# A two-helix minibinder against a helix-turn-helix regulator

Our target is a helix-turn-helix transcriptional regulator from Actinomycetes, possibly just one domain of it: MLRVAAGVIGNLYTEAATLTDREFETVAEQLVDLLCMQILGDPGSPPTQLAHVESAARRYIHSHAGDPELTVARTARALGWSVRQIQLAFRAAGATPSEVIREECLQLARDRLRSPAFRRRSITDIATGSGFDSVSSFTKAFHRRFGSTPGQIRECRETVSARPSPR

Our starting design is a minibinder of 67 residues: SPERIERRFERLFEVIDAEVGRRIEERRRASGDHPDPELLRRLERLERRAEEVMRELREAYREAARR

In silico complex, binder last:
């Protein structure tokens, strides 16, 4: 993969005077995606089409986890694939897209509950800002996934933090 | 012009470097407030690999530009 990328650089240089800016940028965008997958994905193997689709979908879902409009259909439309292609890619990886969306939203919420930046946010605000429609469904899903309620995770963080004793 | 071509490639390399760095940082942030040392070492290894890749790409550019 790296040898291919180095070859693309050489060919792109040779053609640079004849390529339009748009053509150059199109090749450049593909090269960036290829290199990111090689460095951050599975550097021991070239990506398959399904592995590429799964990786791109996971990145999109991760970047949009706080959006309550995030769906499998929106992910597919944003990336230029069909819902079927997304479902096939995740099935090959042993997951479903809906499970991944839920997991990313729960991880985002847990990160916020642990973060000092969200110290003053209510549990309701964190649930909504993490893509959940109701506090009840959020609390149940959170407890099922992490074994603790949102309130318990926040309380544990505050207990670990040095609190001044009353005098 | 040769200056325009050079600027296009410099911008390309800057974009690659920035995007790789951003995605590594996302992985660091996704680990939460308590990253274990093994994760931190893995992230440092990815950063070193990214630097190596960038060096090889810049060398390929310089080789092509020599011709």
């Amino acid at each position: 993969m790296l040898r291919v990328a180095a070859g693309v650089i050489g060919n792109l240089y040779t053609e640079a005077a004849t390529l339009t800016d748009r053509e150059f940028e199109t090749v450049a965008e593909q090269l960036v995606d290829l290199l990111c997958m090689q460095i951050l994905g599975d550097p021991g193997s070239p990506p398959t089409q399904l592995a590429h689709v799964e990786s791109a979908a996971r990145r999109y879902i991760h970047s949009h986890a706080g959006d309550p409009e995030l769906t499998v259909a929106r992910t597919a439309r944003a990336l230029g694939w069909s819902v079927r292609q997304i479902q096939l890619a995740f099935r090959a990886a042993g997951a479903t897209p809906s499970e991944v969306i839920r997991e990313e939203c729960l991880q985002l919420a847990r990160d916020r509950l642990r973060s000092p930046a969200f110290r003053r946010r209510s549990i309701t605000d964190i649930a909504t800002g993490s893509g959940f429609d109701s506090v009840s469904s959020f609390t149940k899903a959170f407890h099922r996934r992490f074994g603790s309620t949102p309130g318990q995770i926040r309380e544990c963080r505050e207990t670990v933090s040095a609190r001044p004793s009353p005098r | 012009s040769p200056e325009r071509i050079e600027r296009r490639f410099e911008r390309l390399f800057e974009v690659i470097d920035a995007e790789v760095g951003r995605r590594i940082e996302e992985r660091r942030r996704a680990s939460g407030d308590h990253p274990d040392p093994e994760l931190l070492r893995r992230l440092e290894r990815l950063e070193r690999r990214a630097e190596e890749v960038m060096r090889e790409l810049r060398e390929a550019y310089r080789e092509a530009a020599r011709r």

The binder lays two helices across a largely hydrophobic site. At one end are the target's aromatic Tyr13 and Phe24, with Asp21 nearby. The middle holds the target's Ile9, Val32 and Leu35, flanked by Leu2, and the other end its Cys36, Ile39 and Leu40.

Every structure and outcome here is a computed prediction, untested by experiment. We compare each mutant with the template, meaning the best design so far. Mutations are always in the binder, and I will say when a residue belongs to the target.

## The first helix and its partner surface

We begin with Ile5Ser + Leu12Arg + Glu56Tyr, which is expected to hurt badly. In the template, Ile5 rests on target Tyr13 and Ala16, Leu12 on target Ala28, and Glu56 on target Leu2. The mutant cannot be placed reliably, so we have no new contacts to read. A charge at position 12 may suit this nonpolar surface poorly.

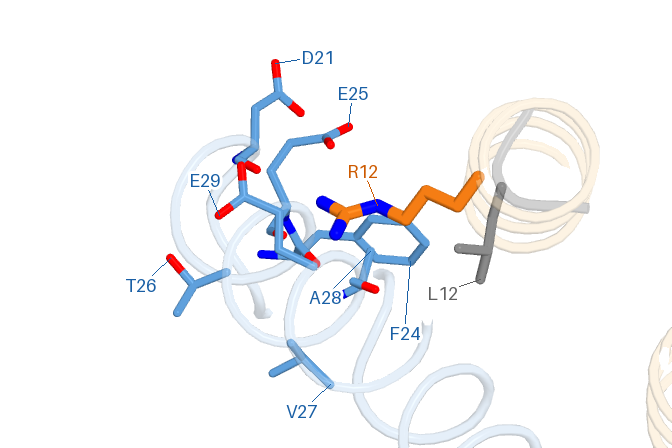
Leu12Arg, laid onto the template's pose near target Phe24, Glu25 and Ala28, with the old side chain gray, the new one orange and target residues blue. The close-ups each come from a single predicted structure, whose polar contacts are dashed; only those that persist from model to model count as bonds in the text.

Phe9Leu + Arg27Glu is also expected to hurt a great deal, and leaves the binding mode uncertain. The template's Phe9 sits among target Ile9, Leu12, Tyr13 and Phe24, while its Arg27 hydrogen-bonds to the backbone of target Leu40. Leucine would fill less of that pocket, and glutamate cannot donate that bond, so either could contribute.

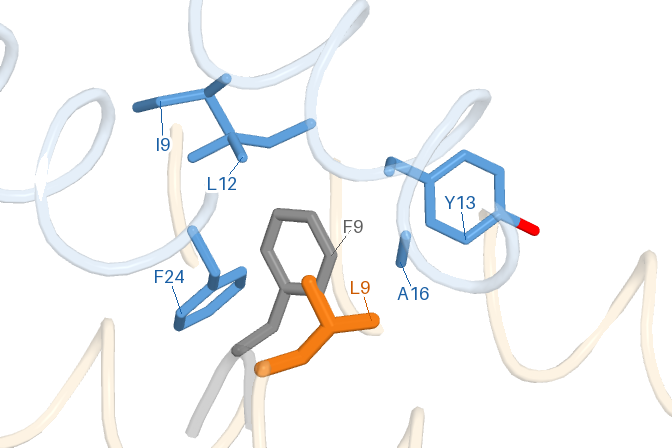
Phe9Leu among target Ile9, Leu12, Tyr13 and Phe24.

With Val15Ala + Ile16Val + Ala65Tyr, we expect little change, and the template stays. The binder shifts, and Val16 meets target Val32 as well as Leu35, the isoleucine's partner. Position 15 still only grazes target Val32, and position 65 remains against target Tyr13. The added contact brings no evident gain.

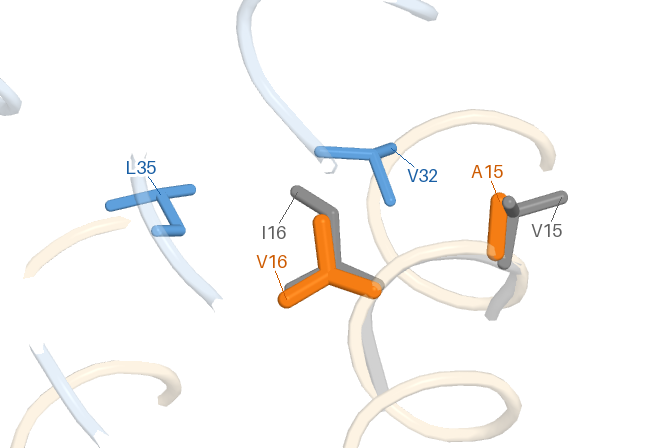
Ile16Val and Val15Ala beside target Val32 and Leu35, with the old binder laid onto the new pose.

Next, Arg8Leu + Phe9Leu + Glu26Ser is expected to hurt severely. No dependable pose emerges. Leucine cannot reproduce Arg8's salt bridge to target Asp21 or its hydrogen bonds to the target backbone at Ala16 and Thr20, while Glu26 has no lasting contact to lose. Phe9Leu recurs here, which casts suspicion on removing that ring.

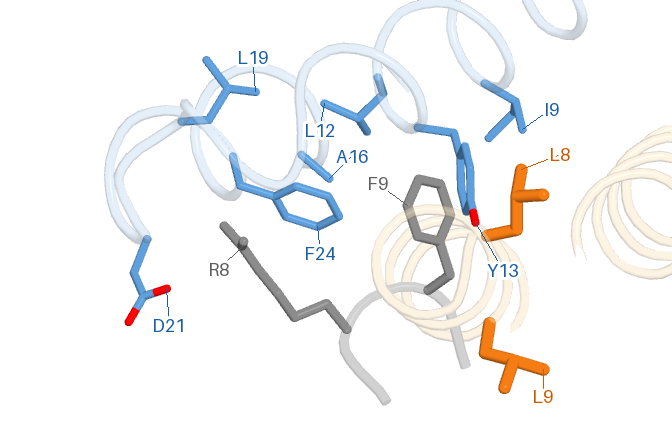
Arg8Leu and Phe9Leu on the template's pose, near target Tyr13, Asp21 and Phe24.

Leu12Phe + Glu19Tyr + Ala50Phe is expected to hurt. Phe12 reaches beyond target Ala28 to Ile9 and Leu31, but the binder's Phe13 loses target Ile9. Tyr19 keeps target Cys36 and gives up Val32, and position 50 stays on target Ile39. The larger rings seem to trade contacts without improving the fit.

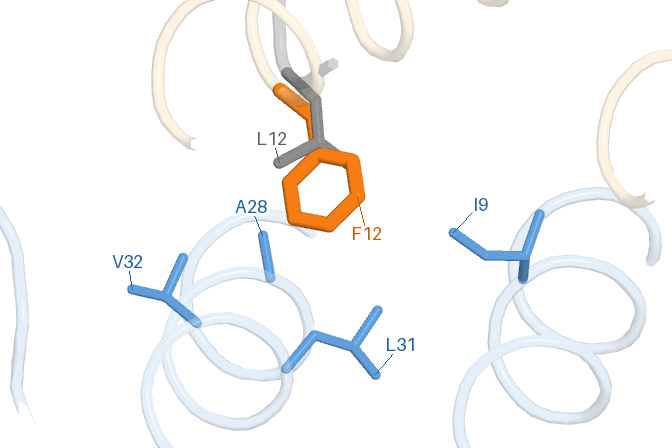
Leu12Phe near target Ile9, Ala28 and Leu31, with the old binder laid onto the new pose.

We expect Arg8Ile + Leu12Met to hurt too. It removes the arginine's polar links around target Asp21 and puts a more flexible chain where Leu12 meets target Ala28. Without a trustworthy pose, we cannot say which matters.

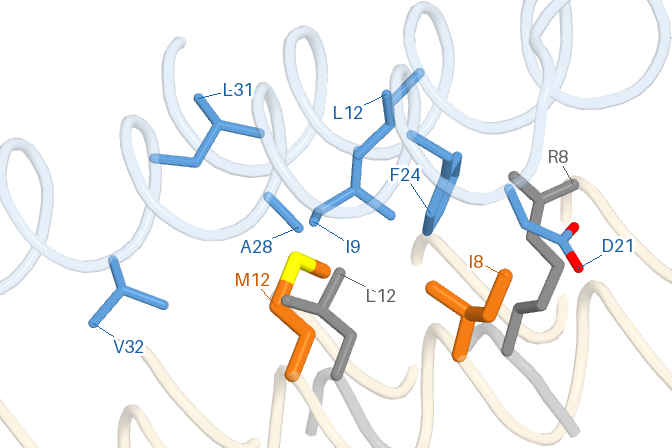
Leu12Met and Arg8Ile near target Asp21, Phe24 and Ala28.

For Arg8Ile + Arg23Lys + Tyr61Ile, the expectation is that it hurts greatly. Besides removing Arg8, it alters Arg23, which lies on target Cys36 and Leu40, and Tyr61, which lies on target Tyr13. Disturbing both ends of the interface may be why this mutant finds no convincing placement.

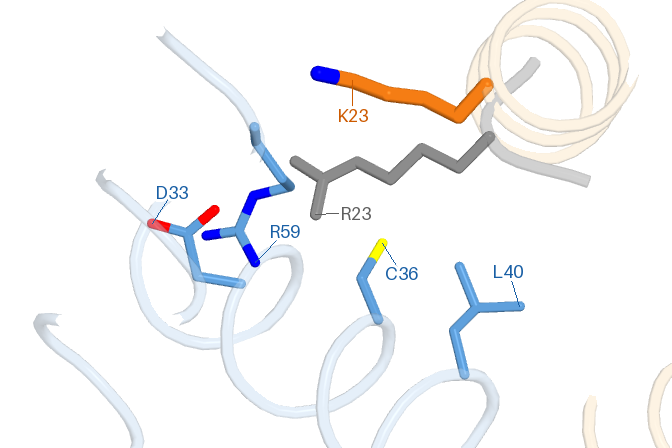
Arg23Lys on the template's pose, near target Asp33, Cys36 and Leu40.

## The central patch and the aromatic end

Asp33Pro + Asp36Ser + Leu57Val is expected to make little difference, so the starting design remains our template. Neither loop position holds on to the target, before or after. Position 57 exchanges target Ala5 for Ile9 while keeping Leu35, apparently an even trade.

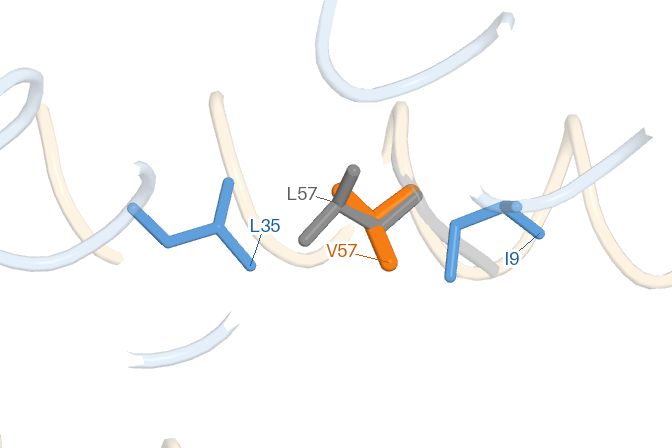
Leu57Val beside target Ile9 and Leu35, with the old binder laid onto the new pose.

Now take Arg8Leu + Ile16Leu, which is expected to help and becomes the template. Leu8 keeps the contact with target Phe24 but loses the arginine's polar links. The binder's Arg4 now hydrogen-bonds to the target backbone at Ala16 and Leu19, perhaps compensating. Leu16 covers target Val32 in addition to Leu35. We cannot divide the credit, but Arg8 is evidently replaceable.

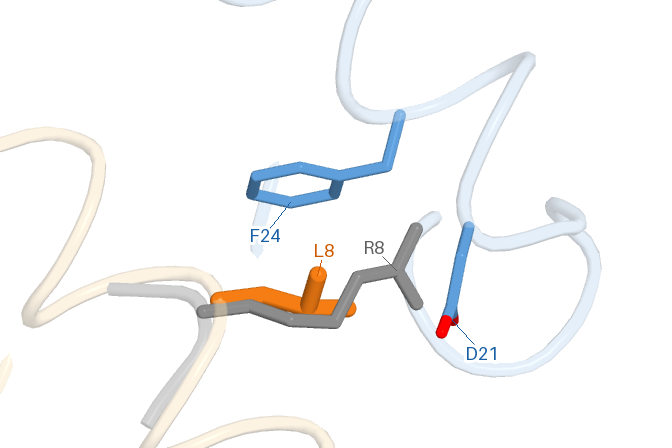
Arg8Leu beside target Asp21 and Phe24, with the old binder laid onto the new pose.

On this template, Arg4Asn + Arg28Lys is expected to hurt badly. Asn4 offers a hydrogen bond to target Asp21 in place of the arginine's salt bridge, and the bonds to the target backbone disappear. The binder's Phe9 also loses target Ile9. Since position 28 has no stable contact either way, the likely cause is losing arginine's reach and charge at position 4.

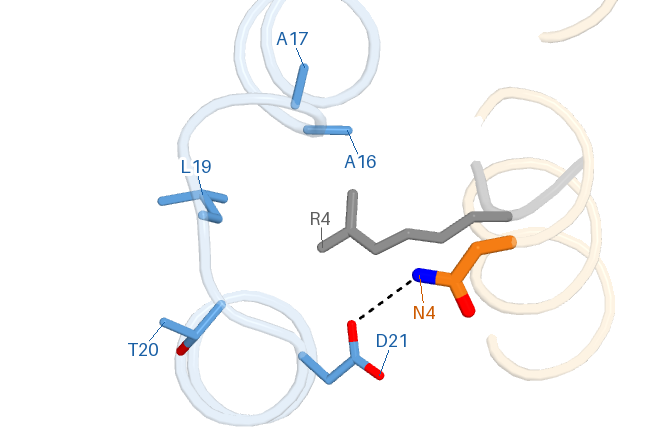
Arg4Asn near target Ala16, Leu19 and Asp21.

Arg4Gln + Glu19Ile is likewise expected to hurt severely, and its placement is unresolved. Glutamine is longer than asparagine but still cannot form a salt bridge with target Asp21. That fits an important role for Arg4, although replacing Glu19, which lies against target Val32 and Cys36, may contribute.

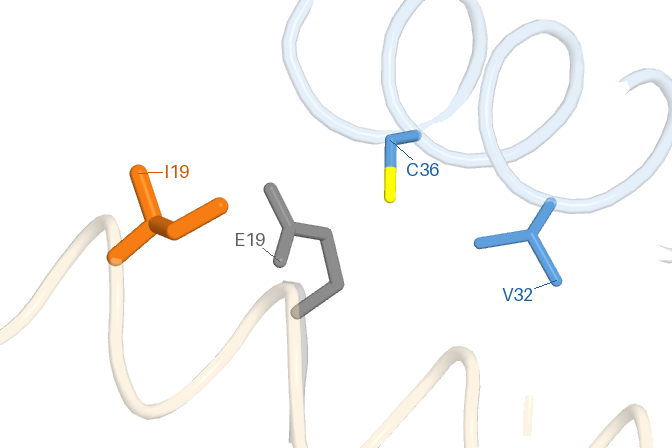
Glu19Ile on the template's pose, beside target Val32 and Cys36.

Then comes Phe9Met + Leu46Phe, expected to hurt a great deal. The binder moves, and Met9 retains target Ile9, Tyr13 and Phe24 but loses target Leu12. Position 46 stays on target Leu40. Together with the Phe9Leu mutants, this suggests that the pocket prefers a broad, rigid ring, though position 9 never changes alone.

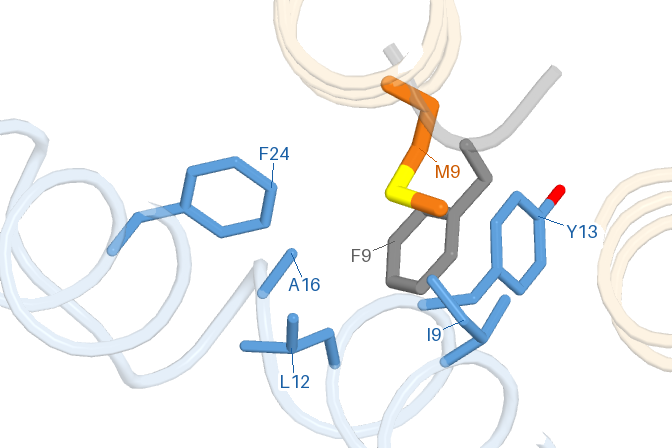
Phe9Met among target Ile9, Leu12, Tyr13 and Phe24.

We expect Ile5Ala + Leu57Phe to hurt. Where Ile5 covers target Tyr13 and Ala16, alanine only brushes the tyrosine. Phe57 adds target Leu35 to Ala5 and Ile9, and the binder settles differently. Lost packing at position 5 or crowding at 57 could be responsible.

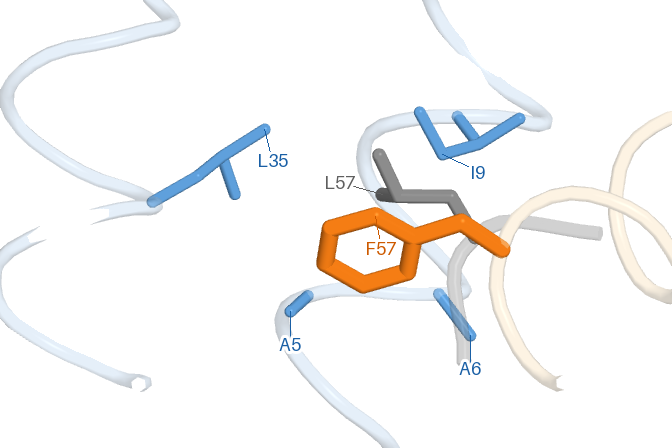
Leu57Phe near target Ala5, Ile9 and Leu35.

## The second helix and the rim around target Leu40

Arg27Ile + Leu46Tyr + Glu56Val is expected to help, and we carry all three forward. Ile27 loosens the contact with target Leu40, while Tyr46 maintains its own. Val56 stays on target Leu2, plausibly a better partner for valine than for a charged glutamate. Elsewhere, the binder's Leu12 gains target Phe24 and its Ala50 regains target Ile39, though its Phe13 loses target Ile9. No single mutation can claim the benefit.

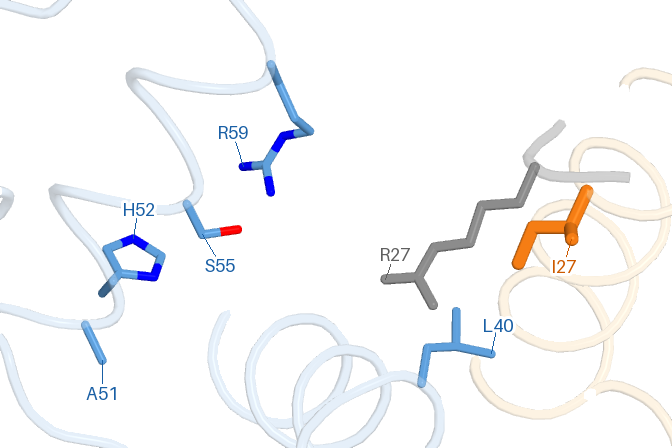
Arg27Ile near target Leu40, His52 and Arg59.

From there, Arg23His + Tyr46Phe + Ala64Val is expected to hurt greatly, with no reliable pose to inspect. The template's Arg23 forms a salt bridge with target Asp33 and lies along target Cys36 and Leu40, a role that the shorter, mostly neutral histidine may not fill. Losing the hydroxyl at position 46, or adding bulk at 64 against target Tyr13, could also matter.

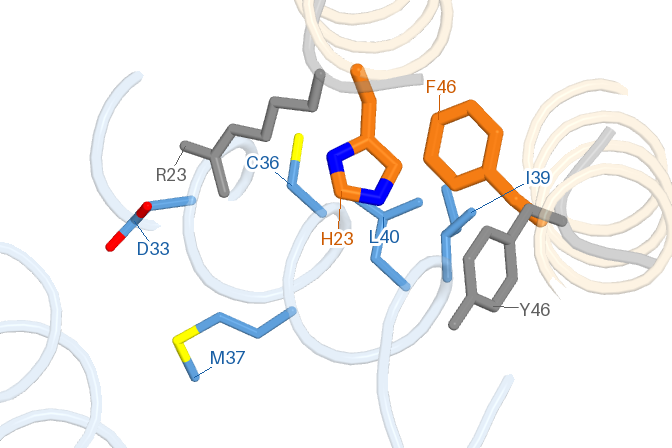
Arg23His and Tyr46Phe on the template's pose, near target Asp33, Cys36 and Leu40.

The pair Val53Ala + Ala65Leu is expected to hurt. Position 53 still touches target Leu2 and Ile39, and position 65 target Tyr13, so these contacts explain little. Alanine may fill the space less well, and the binder's Arg49 does lose a hydrogen bond to the backbone of target Gln38.

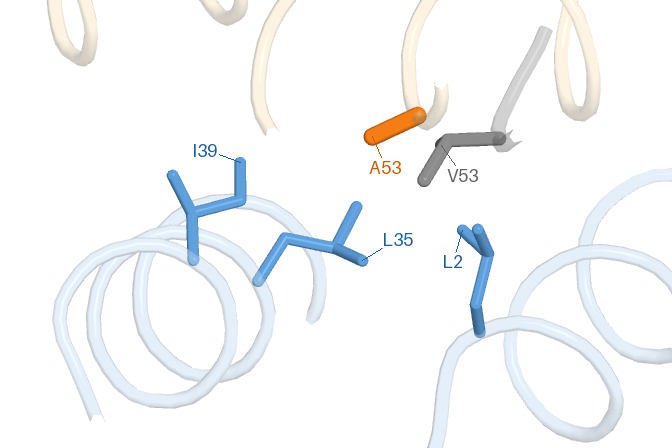
Val53Ala among target Leu2, Leu35 and Ile39.

With Leu16Ile + Leu57Ala, we again expect the mutations to hurt. Ile16 keeps target Val32 and Leu35, whereas Ala57 holds target Ile9 but no longer reaches Ala5. An underfilled patch is a reasonable inference, though the branching at position 16 may count as well.

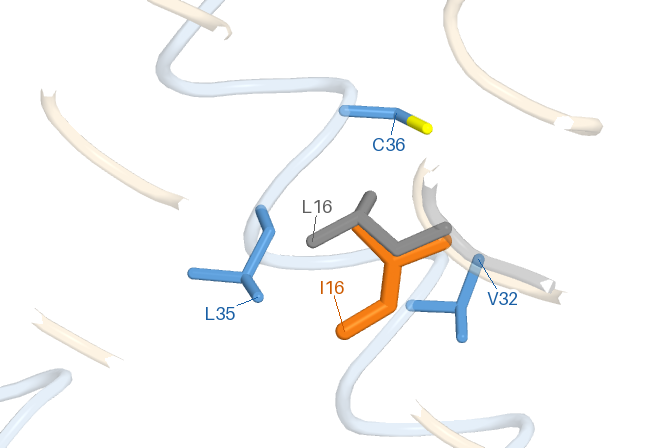
Leu16Ile beside target Val32, Leu35 and Cys36.

Glu19Lys + Leu39Ile + Leu57Met is expected to help, and it becomes the template. Met57 keeps target Ala5 and Ile9 and extends to Leu2, Ala6 and Leu35, perhaps because its flexible chain follows the surface. Lys19 leaves target Val32, keeps Cys36 and pairs with target Asp33, a salt bridge the binder's Arg23 gives up. Position 39 makes no persistent contact, so charge matching at 19 and packing at 57 are the likelier contributors.

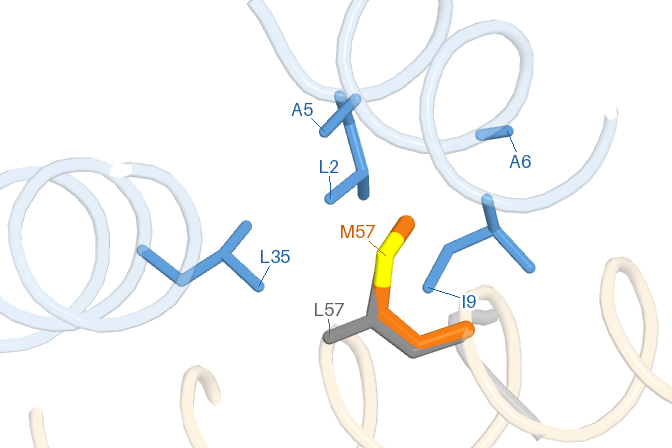
Leu57Met among target Leu2, Ala5, Ala6, Ile9 and Leu35, with the old binder laid onto the new pose.

Ile5Phe + Tyr46Arg is expected to hurt badly. Phe5 trades target Ala16 for target Leu12 and Phe24 and stays on Tyr13, which the binder's Phe9 and Tyr61 both lose. The new ring may be displacing its neighbours. Arg46 preserves tyrosine's packing and backbone hydrogen bond at target Leu40 and adds a bond to target Gly80, but the binder's Arg45 loses its salt bridge with target Asp42.

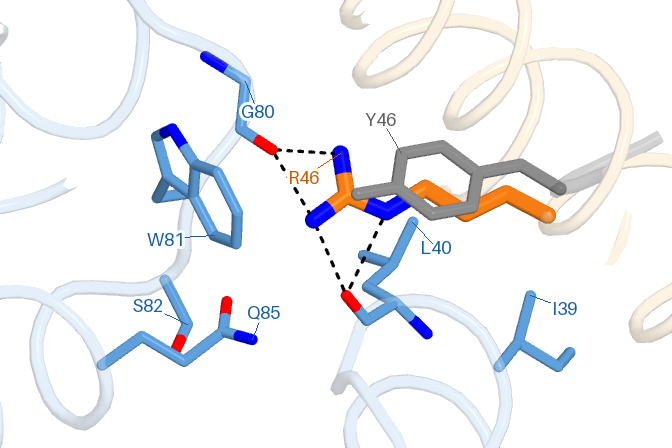
Tyr46Arg near target Ile39, Leu40 and Gly80.

## The interface as a whole

The best design overall is the template we now hold: SPERIERLFERLFEVLDAKVGRRIEEIRRASGDHPDPEILRRLERYERRAEEVMRVMREAYREAARR

It carries Arg8Leu + Ile16Leu + Glu19Lys + Arg27Ile + Leu39Ile + Leu46Tyr + Glu56Val + Leu57Met. Together these are expected to help greatly relative to the start, and the interface is predicted with confidence.

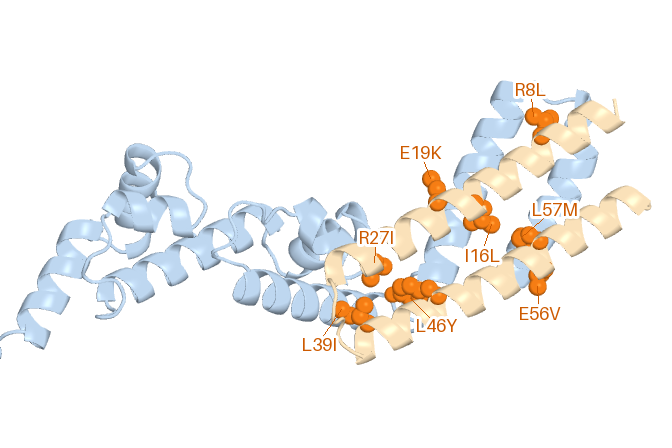
The final complex, with the target pale blue, the binder pale orange and side chains that differ from the start as orange spheres.

So what does this target want? Every mutant combines mutations, so preferences at single positions remain inferences. At the aromatic end, the predictions favor Arg4 reaching target Asp21 and the nearby backbone, and Phe9 seated against target Tyr13 and Phe24. Around them, they favor medium-sized aliphatic side chains on the binder: Ile5, Leu8 and Leu12.

Across the middle, they favor the binder's Leu16, Val53, Val56 and flexible Met57 covering the hydrophobic surface, with Lys19 offering a positive charge to target Asp33. At the rim, they favor Arg23 and Tyr46 against target Leu40, where tyrosine can both pack and hydrogen-bond.

The predictions disfavor mutants that lose the arginine at binder position 4 or 23, remove the ring at 9, shrink 5, 53 or 57 to alanine, or put phenylalanine at 5, 12 or 57. A bigger side chain often touches more of this target, but the predictions favor one that also leaves room for its neighbours.